# Nanobody edits against fibronectin binding protein A

Target, fibronectin binding protein A from Bacillota (possibly a single domain): MILVGKNNKQNDYLTNKLARNQELWFHVKDLPGSHVVIQSTEPDETSIQEAAMIAAYYSKARLSGSVPVDATLVKNVKKPNGSKPGYVIYDNQTTYFTTPDEDTVLKLREA

Starting binder, a nanobody numbered sequentially along its chain: QVQLQESGGGLVQAGGSLRLSCAASGSTSRINDMGWYRQAPGKEREFVAGITNRGNTNYADSVKGRFTISRDNDTVYLQMNSLKPEDTAVYYCAAVVIYGLRLLELDFYWGQGTQVTVSS

Co-folded model of the target and the binder:
Amino acid sequence: MILVGKNNKQNDYLTNKLARNQELWFHVKDLPGSHVVIQSTEPDETSIQEAAMIAAYYSKARLSGSVPVDATLVKNVKKPNGSKPGYVIYDNQTTYFTTPDEDTVLKLREA
Amino acid sequence: QVQLQESGGGLVQAGGSLRLSCAASGSTSRINDMGWYRQAPGKEREFVAGITNRGNTNYADSVKGRFTISRDNDTVYLQMNSLKPEDTAVYYCAAVVIYGLRLLELDFYWGQGTQVTVSS
Repeated sequence: MILVGKNNKQNDYLTNKLARNQELWFHVKDLPGSHVVIQSTEPDETSIQEAAMIAAYYSKARLSGSVPVDATLVKNVKKPNGSKPGYVIYDNQTTYFTTPDEDTVLKLREA
Repeated sequence: QVQLQESGGGLVQAGGSLRLSCAASGSTSRINDMGWYRQAPGKEREFVAGITNRGNTNYADSVKGRFTISRDNDTVYLQMNSLKPEDTAVYYCAAVVIYGLRLLELDFYWGQGTQVTVSS
């Protein structure tokens, strides 16, 4: 129920093709990182905390102790014309601070 | 593990048409979406058209109205009409597989590509 892209093409596809306008989108603030979307229009607080942590884990801040992660609705995320796959601009975000946790990420994969 | 095989490429004059096909094999039950990308020399691979397992389609602006994607099970087709020299590229079939239960990750699988050349 939480989607993550692992490269520019996956991020572009996730954000611009799979995600719906009223779903919540996550990205690490001001650093390279994955796009993360919760597949729900009414996500609970647990899902929000998990998605923020996942975005921090799949980012350049993966080893940091307190990572700012922006969240906004998919409708507020725009791909400028002619931009590279995965490049977006966004607004109306809420910022969450989270610590990447590899053990939790592995458990959420349910291998 | 998904294997994709394209066919139908070739040389065609501007204004002409081609129909590309792509057959998926292997672990195809997890394929969520299929589609086409293309890469011209010196450029990055770009999205052309996609179709979901439920039949919803999406097109790049540059091909809307000229190209039509369709899907029959694990085979996808691209009907390319009113071809222009700018459409010259290697066309790659792509399959999107989504893994997981709580955390969903995407994988892309690619074919080897088929050359489309549009002469003036």

All structures and binding effects here are computed predictions, not experimental measurements.

1. The first mutant is V96Y/I98A/L103I/L104A, all in CDR3. V96 rests on target Y13, I98 grazes target L3 and L18, L103 sits among target I2, V4, I54, L108 and R109, and L104 pairs its backbone with target I2 and V4. Bearing these edits, the binder is predicted to bind far less strongly than the starting design, which remains the current lead. It cannot be placed reliably on the target, so the cause is unclear.

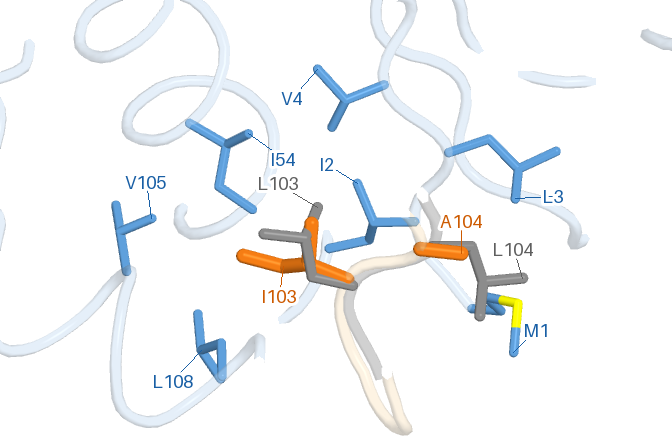
L103I and L104A near target I2, L3, V4 and I54, with old side chains gray, new ones orange and target residues blue. These views use one predicted model apiece and draw its polar contacts as dashes; a bond that most other predictions lack is treated as absent in the text.

2. L103I/F108R branches the leucine in that largely hydrophobic pocket and replaces the CDR3 ring lying against target Q10 and Y13. Predicted binding drops sharply, and no dependable pose emerges. Isoleucine may fit the pocket poorly, or arginine may be unwelcome near the target's lysine-bearing helix.

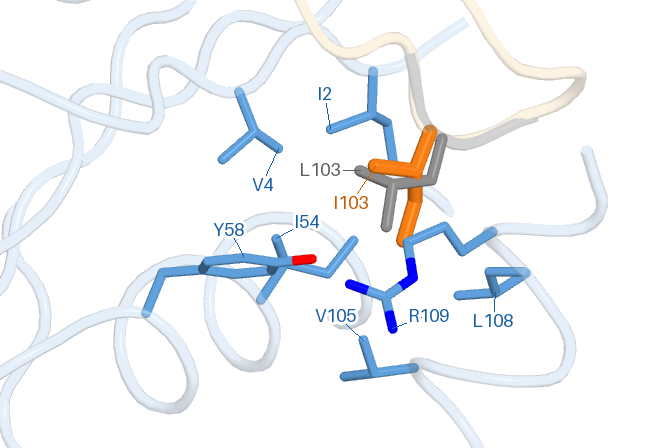
L103I among target I2, V4, I54, L108 and R109.

3. N58Q/G100Q/L101M/D107Q alters CDR2 residue N58, which touches target K17, and three CDR3 residues. L101 meets target E110, G100 skims target R109, and D107 brushes target K6 and Q10. The edits produce much weaker predicted binding. The pose is uncertain, leaving no contacts to explain the loss.

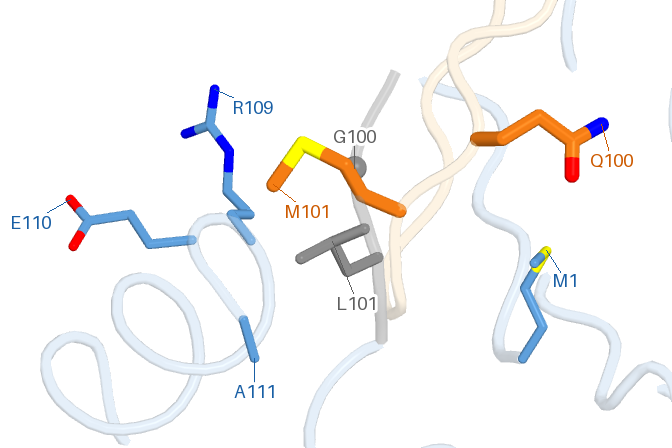
L101M and G100Q beside target R109, E110 and A111.

4. D33V/L103I/E105Y/D107Q removes three acids and edits the pocket leucine. D33, in CDR1, hydrogen-bonds to target Y13, while E105, in CDR3, forms a salt bridge with target R109. Predicted binding trails that of the current lead. V33 and Y105 keep contact but lose those two bonds, and I103 loses target I2 and the backbone bond to target L108. New contacts, from Y105 to target V4 and framework R45 to target K9, apparently do not compensate.

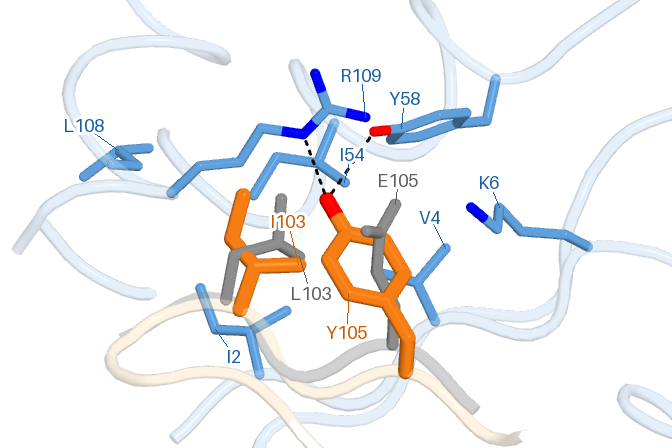
L103I and E105Y with target V4, K6, I54, Y58 and R109.

5. N56S/V96I/R102V/E105D changes N56, a CDR2 residue with no lasting target contact, enlarges V96 and shortens two charged CDR3 residues. R102 hydrogen-bonds to target S47 and forms a salt bridge with target E50, and E105 reaches target R109. This mutant is expected to attach less firmly. Its placement is unresolved, but valine cannot make arginine's polar bonds and aspartate may fall short of the target.

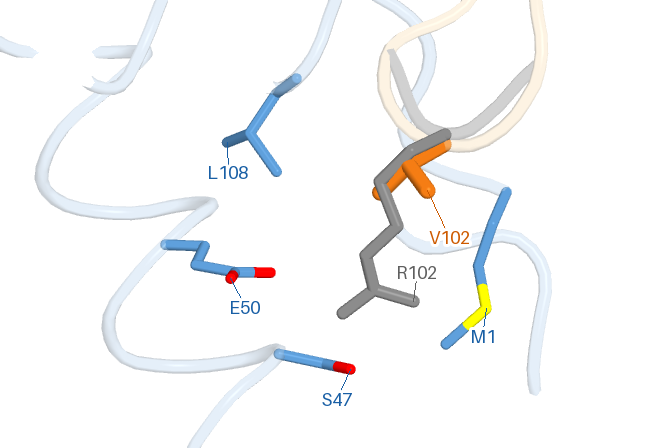
R102V near target M1, S47, E50 and L108.

6. V96L/L103Y enlarges both the residue against target Y13 and the one in the pocket by target V4 and I54. Modelled binding moves far below that of the current lead, with no trustworthy pose. Crowding is plausible, particularly from tyrosine in a space that accommodates leucine.

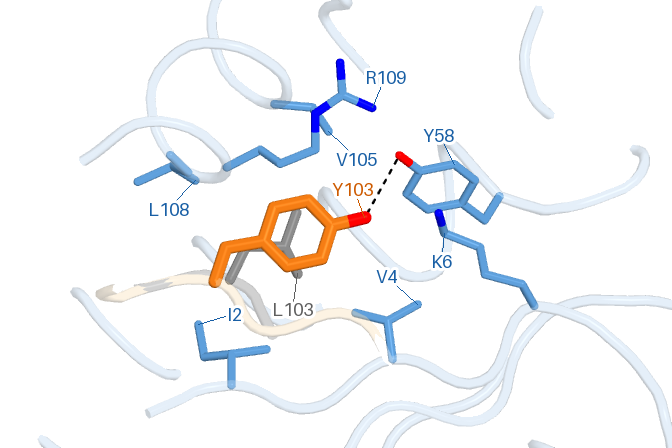
L103Y with target I2, V4, Y58, L108 and R109.

7. D33I/L106F replaces two neighbors of target Y13. D33 hydrogen-bonds to it, while L106, in CDR3, leans on it and on target Q10. With these edits, the binder is predicted to bind less strongly. No clear binding geometry results, though isoleucine necessarily gives up the aspartate's hydrogen bond.

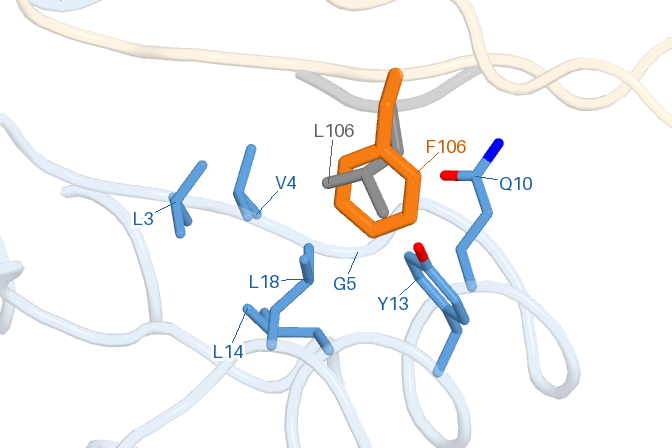
L106F near target L3, Q10, Y13 and L14.

8. V96L/L104I/L106V/F108L reshapes four hydrophobic CDR3 residues. L104 lies along target M1 and L3, and the other three touch target Y13. The predicted direction of binding is steeply downward, and the binder finds no settled position. Every replacement is still hydrophobic, which suggests that shape matters as well as greasiness.

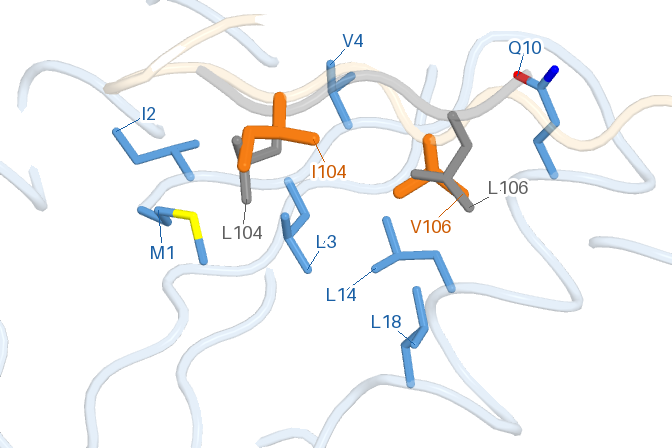
L106V and L104I beside target L3, V4, Q10 and L14.

9. R54D/N56R/V96I/R102Y changes two CDR2 residues that make no stable contact, along with V96 against target Y13 and R102 at target S47 and E50. The result is tighter predicted binding, and this mutant becomes the current lead. R56 hydrogen-bonds to the backbone of target K17 and L18 and lies against target R20 despite their like charges, with D54 just in reach of R20. I96 stays on target Y13. Y102 hydrogen-bonds to target E50 and spreads over target M1, I2 and L108. The added CDR2 foothold and the broad ring probably help, though no edit is isolated.

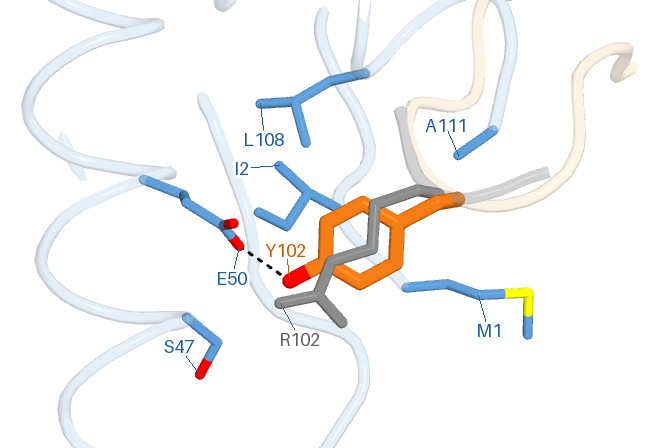
R102Y with target M1, I2, S47, E50 and L108.

10. L106V/F108S shrinks L106, now touching target L3 and Q10, and F108, which covers target K9, Q10 and Y13. Predicted binding falls far behind that of the current lead. The pose is unreliable, but smaller side chains would probably leave this helix face poorly covered.

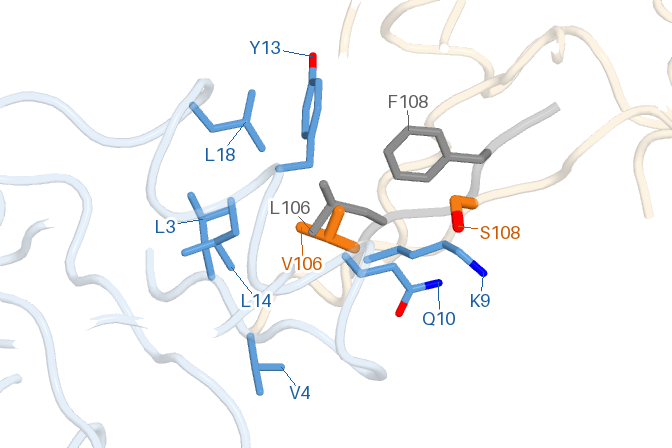
L106V and F108S near target L3, K9, Q10 and Y13.

11. D33Y/R56V/L101V/L104V replaces the hydrogen-bond partners of target Y13 and of the target K17 and L18 backbone, plus the leucines touching target A111, M1 and L3. The mutant is expected to attach much less firmly. It has no credible pose to inspect, although valine could not supply the side-chain hydrogen bonds of R56.

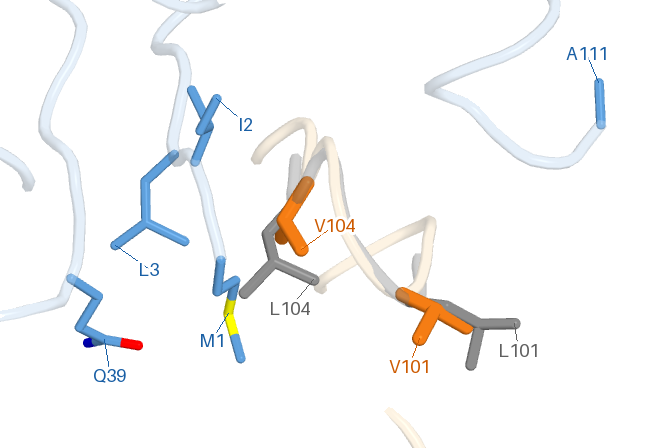
L104V and L101V with target M1, L3 and A111.

12. D33V/R56Y edits the same two hydrogen-bonding positions while leaving CDR3 alone. Modelled binding moves sharply down from the current lead. V33 only grazes target Y13, Y56 makes no lasting contact, and L106 slips off target L3. These polar anchors outside CDR3 seem to matter, although their separate contributions are unknown.

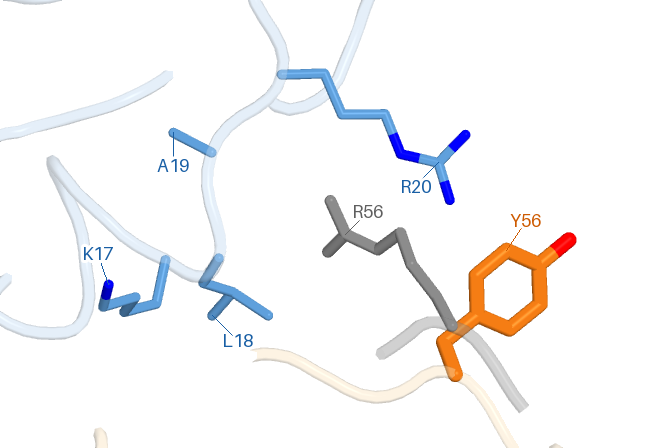
R56Y beside target K17, L18, A19 and R20.

13. L104A/D107E trims the leucine on target M1 and L3 and lengthens an acid that only brushes target Q10. Bearing these edits, the binder is predicted to bind more strongly, and it becomes the current lead. E107 forms a salt bridge with target K6. A104 keeps its backbone bonds to target I2 and V4, I98 settles onto target L3, and L106 adds a backbone bond to target V4. The longer acid likely supplies reach, while alanine may let the chains pair more closely. L104A was also in mutant 1, so its effect may depend on the accompanying edits.

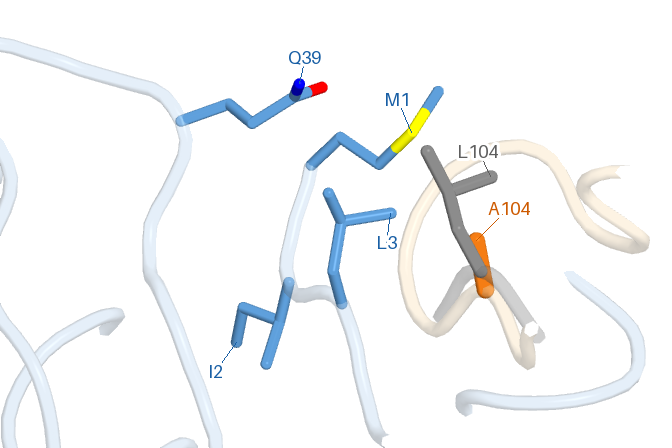
L104A next to target M1, I2 and L3.

14. N58Q/Y102S/L103R/A104S lengthens the residue on target K17 and makes three consecutive CDR3 residues more polar. These contact target E50, the pocket around target I54, and the target's first strand. Predicted binding turns steeply downward, without a convincing pose. Burying arginine in a hydrophobic pocket next to target R109 is a likely cost.

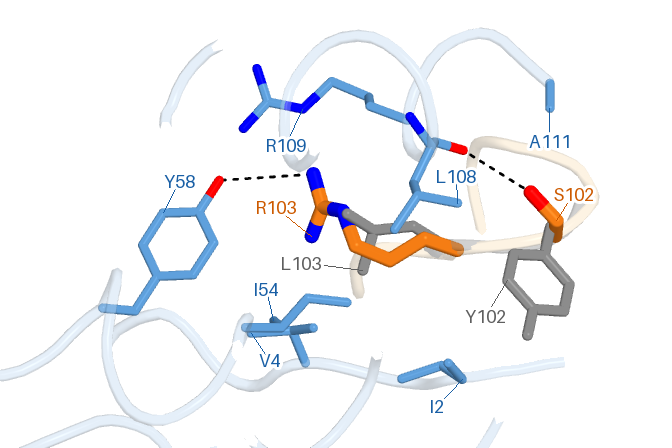
L103R and Y102S among target I2, V4, I54, L108 and R109.

15. D54G/Y102F/L103F/F108D alters D54, now in a salt bridge with target R20, Y102 at target E50, the pocket leucine, and the ring over target K9, Q10 and Y13. The edits yield much weaker predicted binding. G54 loses its bridge, F102 leaves target E50 and L108, and D108 holds only target Q10. F103 touches more of the target, adding I2 and Y58, but this either brings no benefit or is outweighed by the losses.

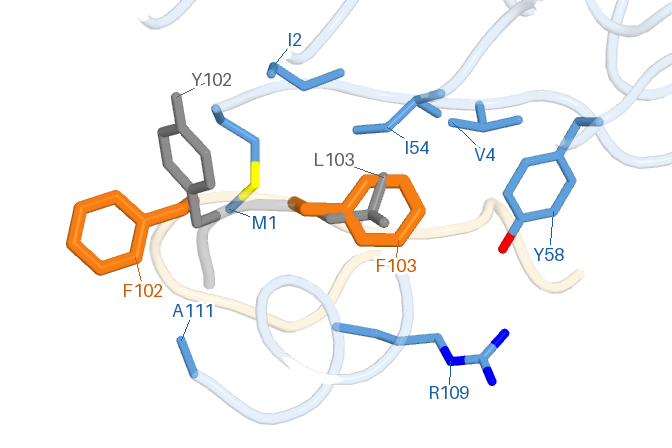
L103F and Y102F with target I2, V4, I54, Y58 and A111.

16. I98L/L101G changes the CDR3 residues resting on target L3 and A111. Predicted binding surpasses that of the current lead, which this mutant replaces. L98 stays on target L3, and G101 makes a backbone hydrogen bond with target R109. Y102 gains a backbone bond to target L108 and a hydrogen bond to target S47. Glycine's flexibility may let the loop settle against the end of the target's last helix, though I98L could also contribute.

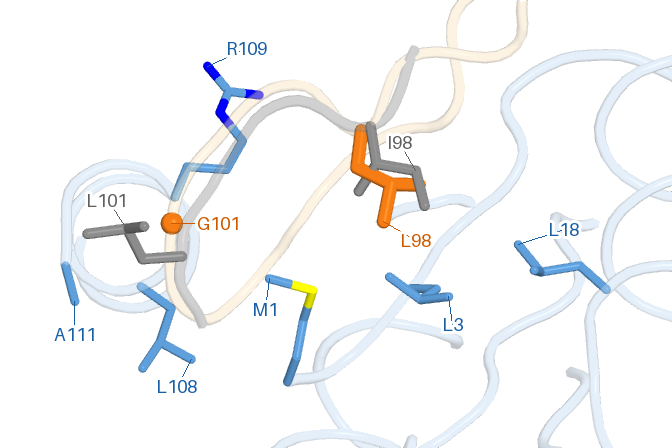
L101G and I98L near target L3, L108, R109 and A111.

17. N32V/D33M/Y102F/L103V edits N32, a CDR1 residue skimming target L18, the hydrogen-bonding D33 and Y102, and the pocket leucine. The mutant is expected to attach far less firmly. V32 gains firmer contact with target L18, but M33 loses the bond to target Y13, F102 loses those to target S47 and E50, and V103 no longer reaches target V4. The missing polar bonds and an underfilled pocket are the likely reasons.

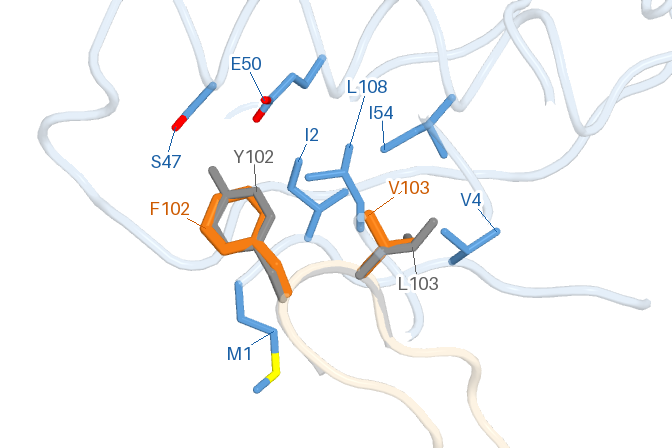
Y102F and L103V with target V4, S47, E50, I54 and L108.

18. Y102L/F108Y replaces the tyrosine bonded to target S47 and E50 and adds a hydroxyl to the ring on target K9, Q10 and Y13. Modelled binding moves far below that of the current lead. L102 keeps its backbone bonds but loses target M1 and both side-chain hydrogen bonds, while Y108 loses target K9. Position 102 probably benefits from having both a ring and a hydroxyl, though F108Y may share the blame.

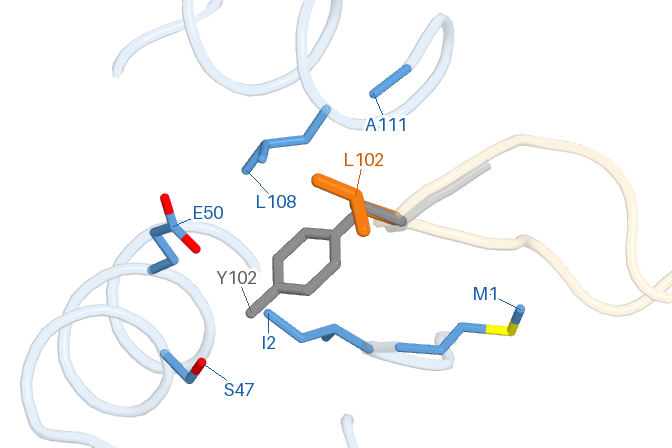
Y102L beside target M1, I2, S47, E50 and L108.

The best design is mutant 16, which carries R54D/N56R/V96I/I98L/L101G/R102Y/L104A/D107E. It has a confidently modelled interface and is predicted to bind far better than the starting design.

Final sequence: QVQLQESGGGLVQAGGSLRLSCAASGSTSRINDMGWYRQAPGKEREFVAGITNDGRTNYADSVKGRFTISRDNDTVYLQMNSLKPEDTAVYYCAAIVLYGGYLAELEFYWGQGTQVTVSS

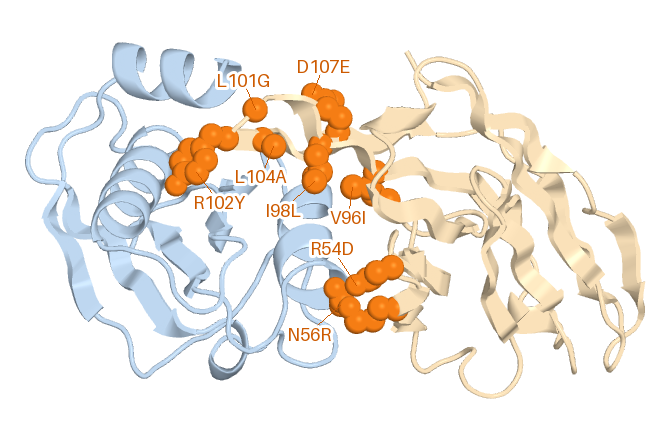
The final complex, with the target pale blue, the binder pale orange and side chains that differ from the start as orange spheres.

The predictions favor a CDR3 whose backbone pairs with target I2 and V4 and bonds to target L108 and R109. Along it, they favor glycine at binder position 101, tyrosine at 102 to reach target S47 and E50, leucine at 103 in the hydrophobic pocket, and alanine at 104. Glutamates at 105 and 107 complement target K6 and R109, and L98 covers target L3.

On the target helix running from K9 to L18, the predictions favor hydrophobic cover from binder I96, L106 and F108, a hydrogen bond from D33 to target Y13, and framework support from F47 and W110. In CDR2, they favor arginine at 56 for the target backbone and aspartate at 54 for target R20.

They argue against replacing binder D33, L103, L106 or F108, stripping the hydroxyl from Y102, or trading polar anchors for hydrophobic contact. Every mutant combines several edits, so these preferences for individual positions remain inferences.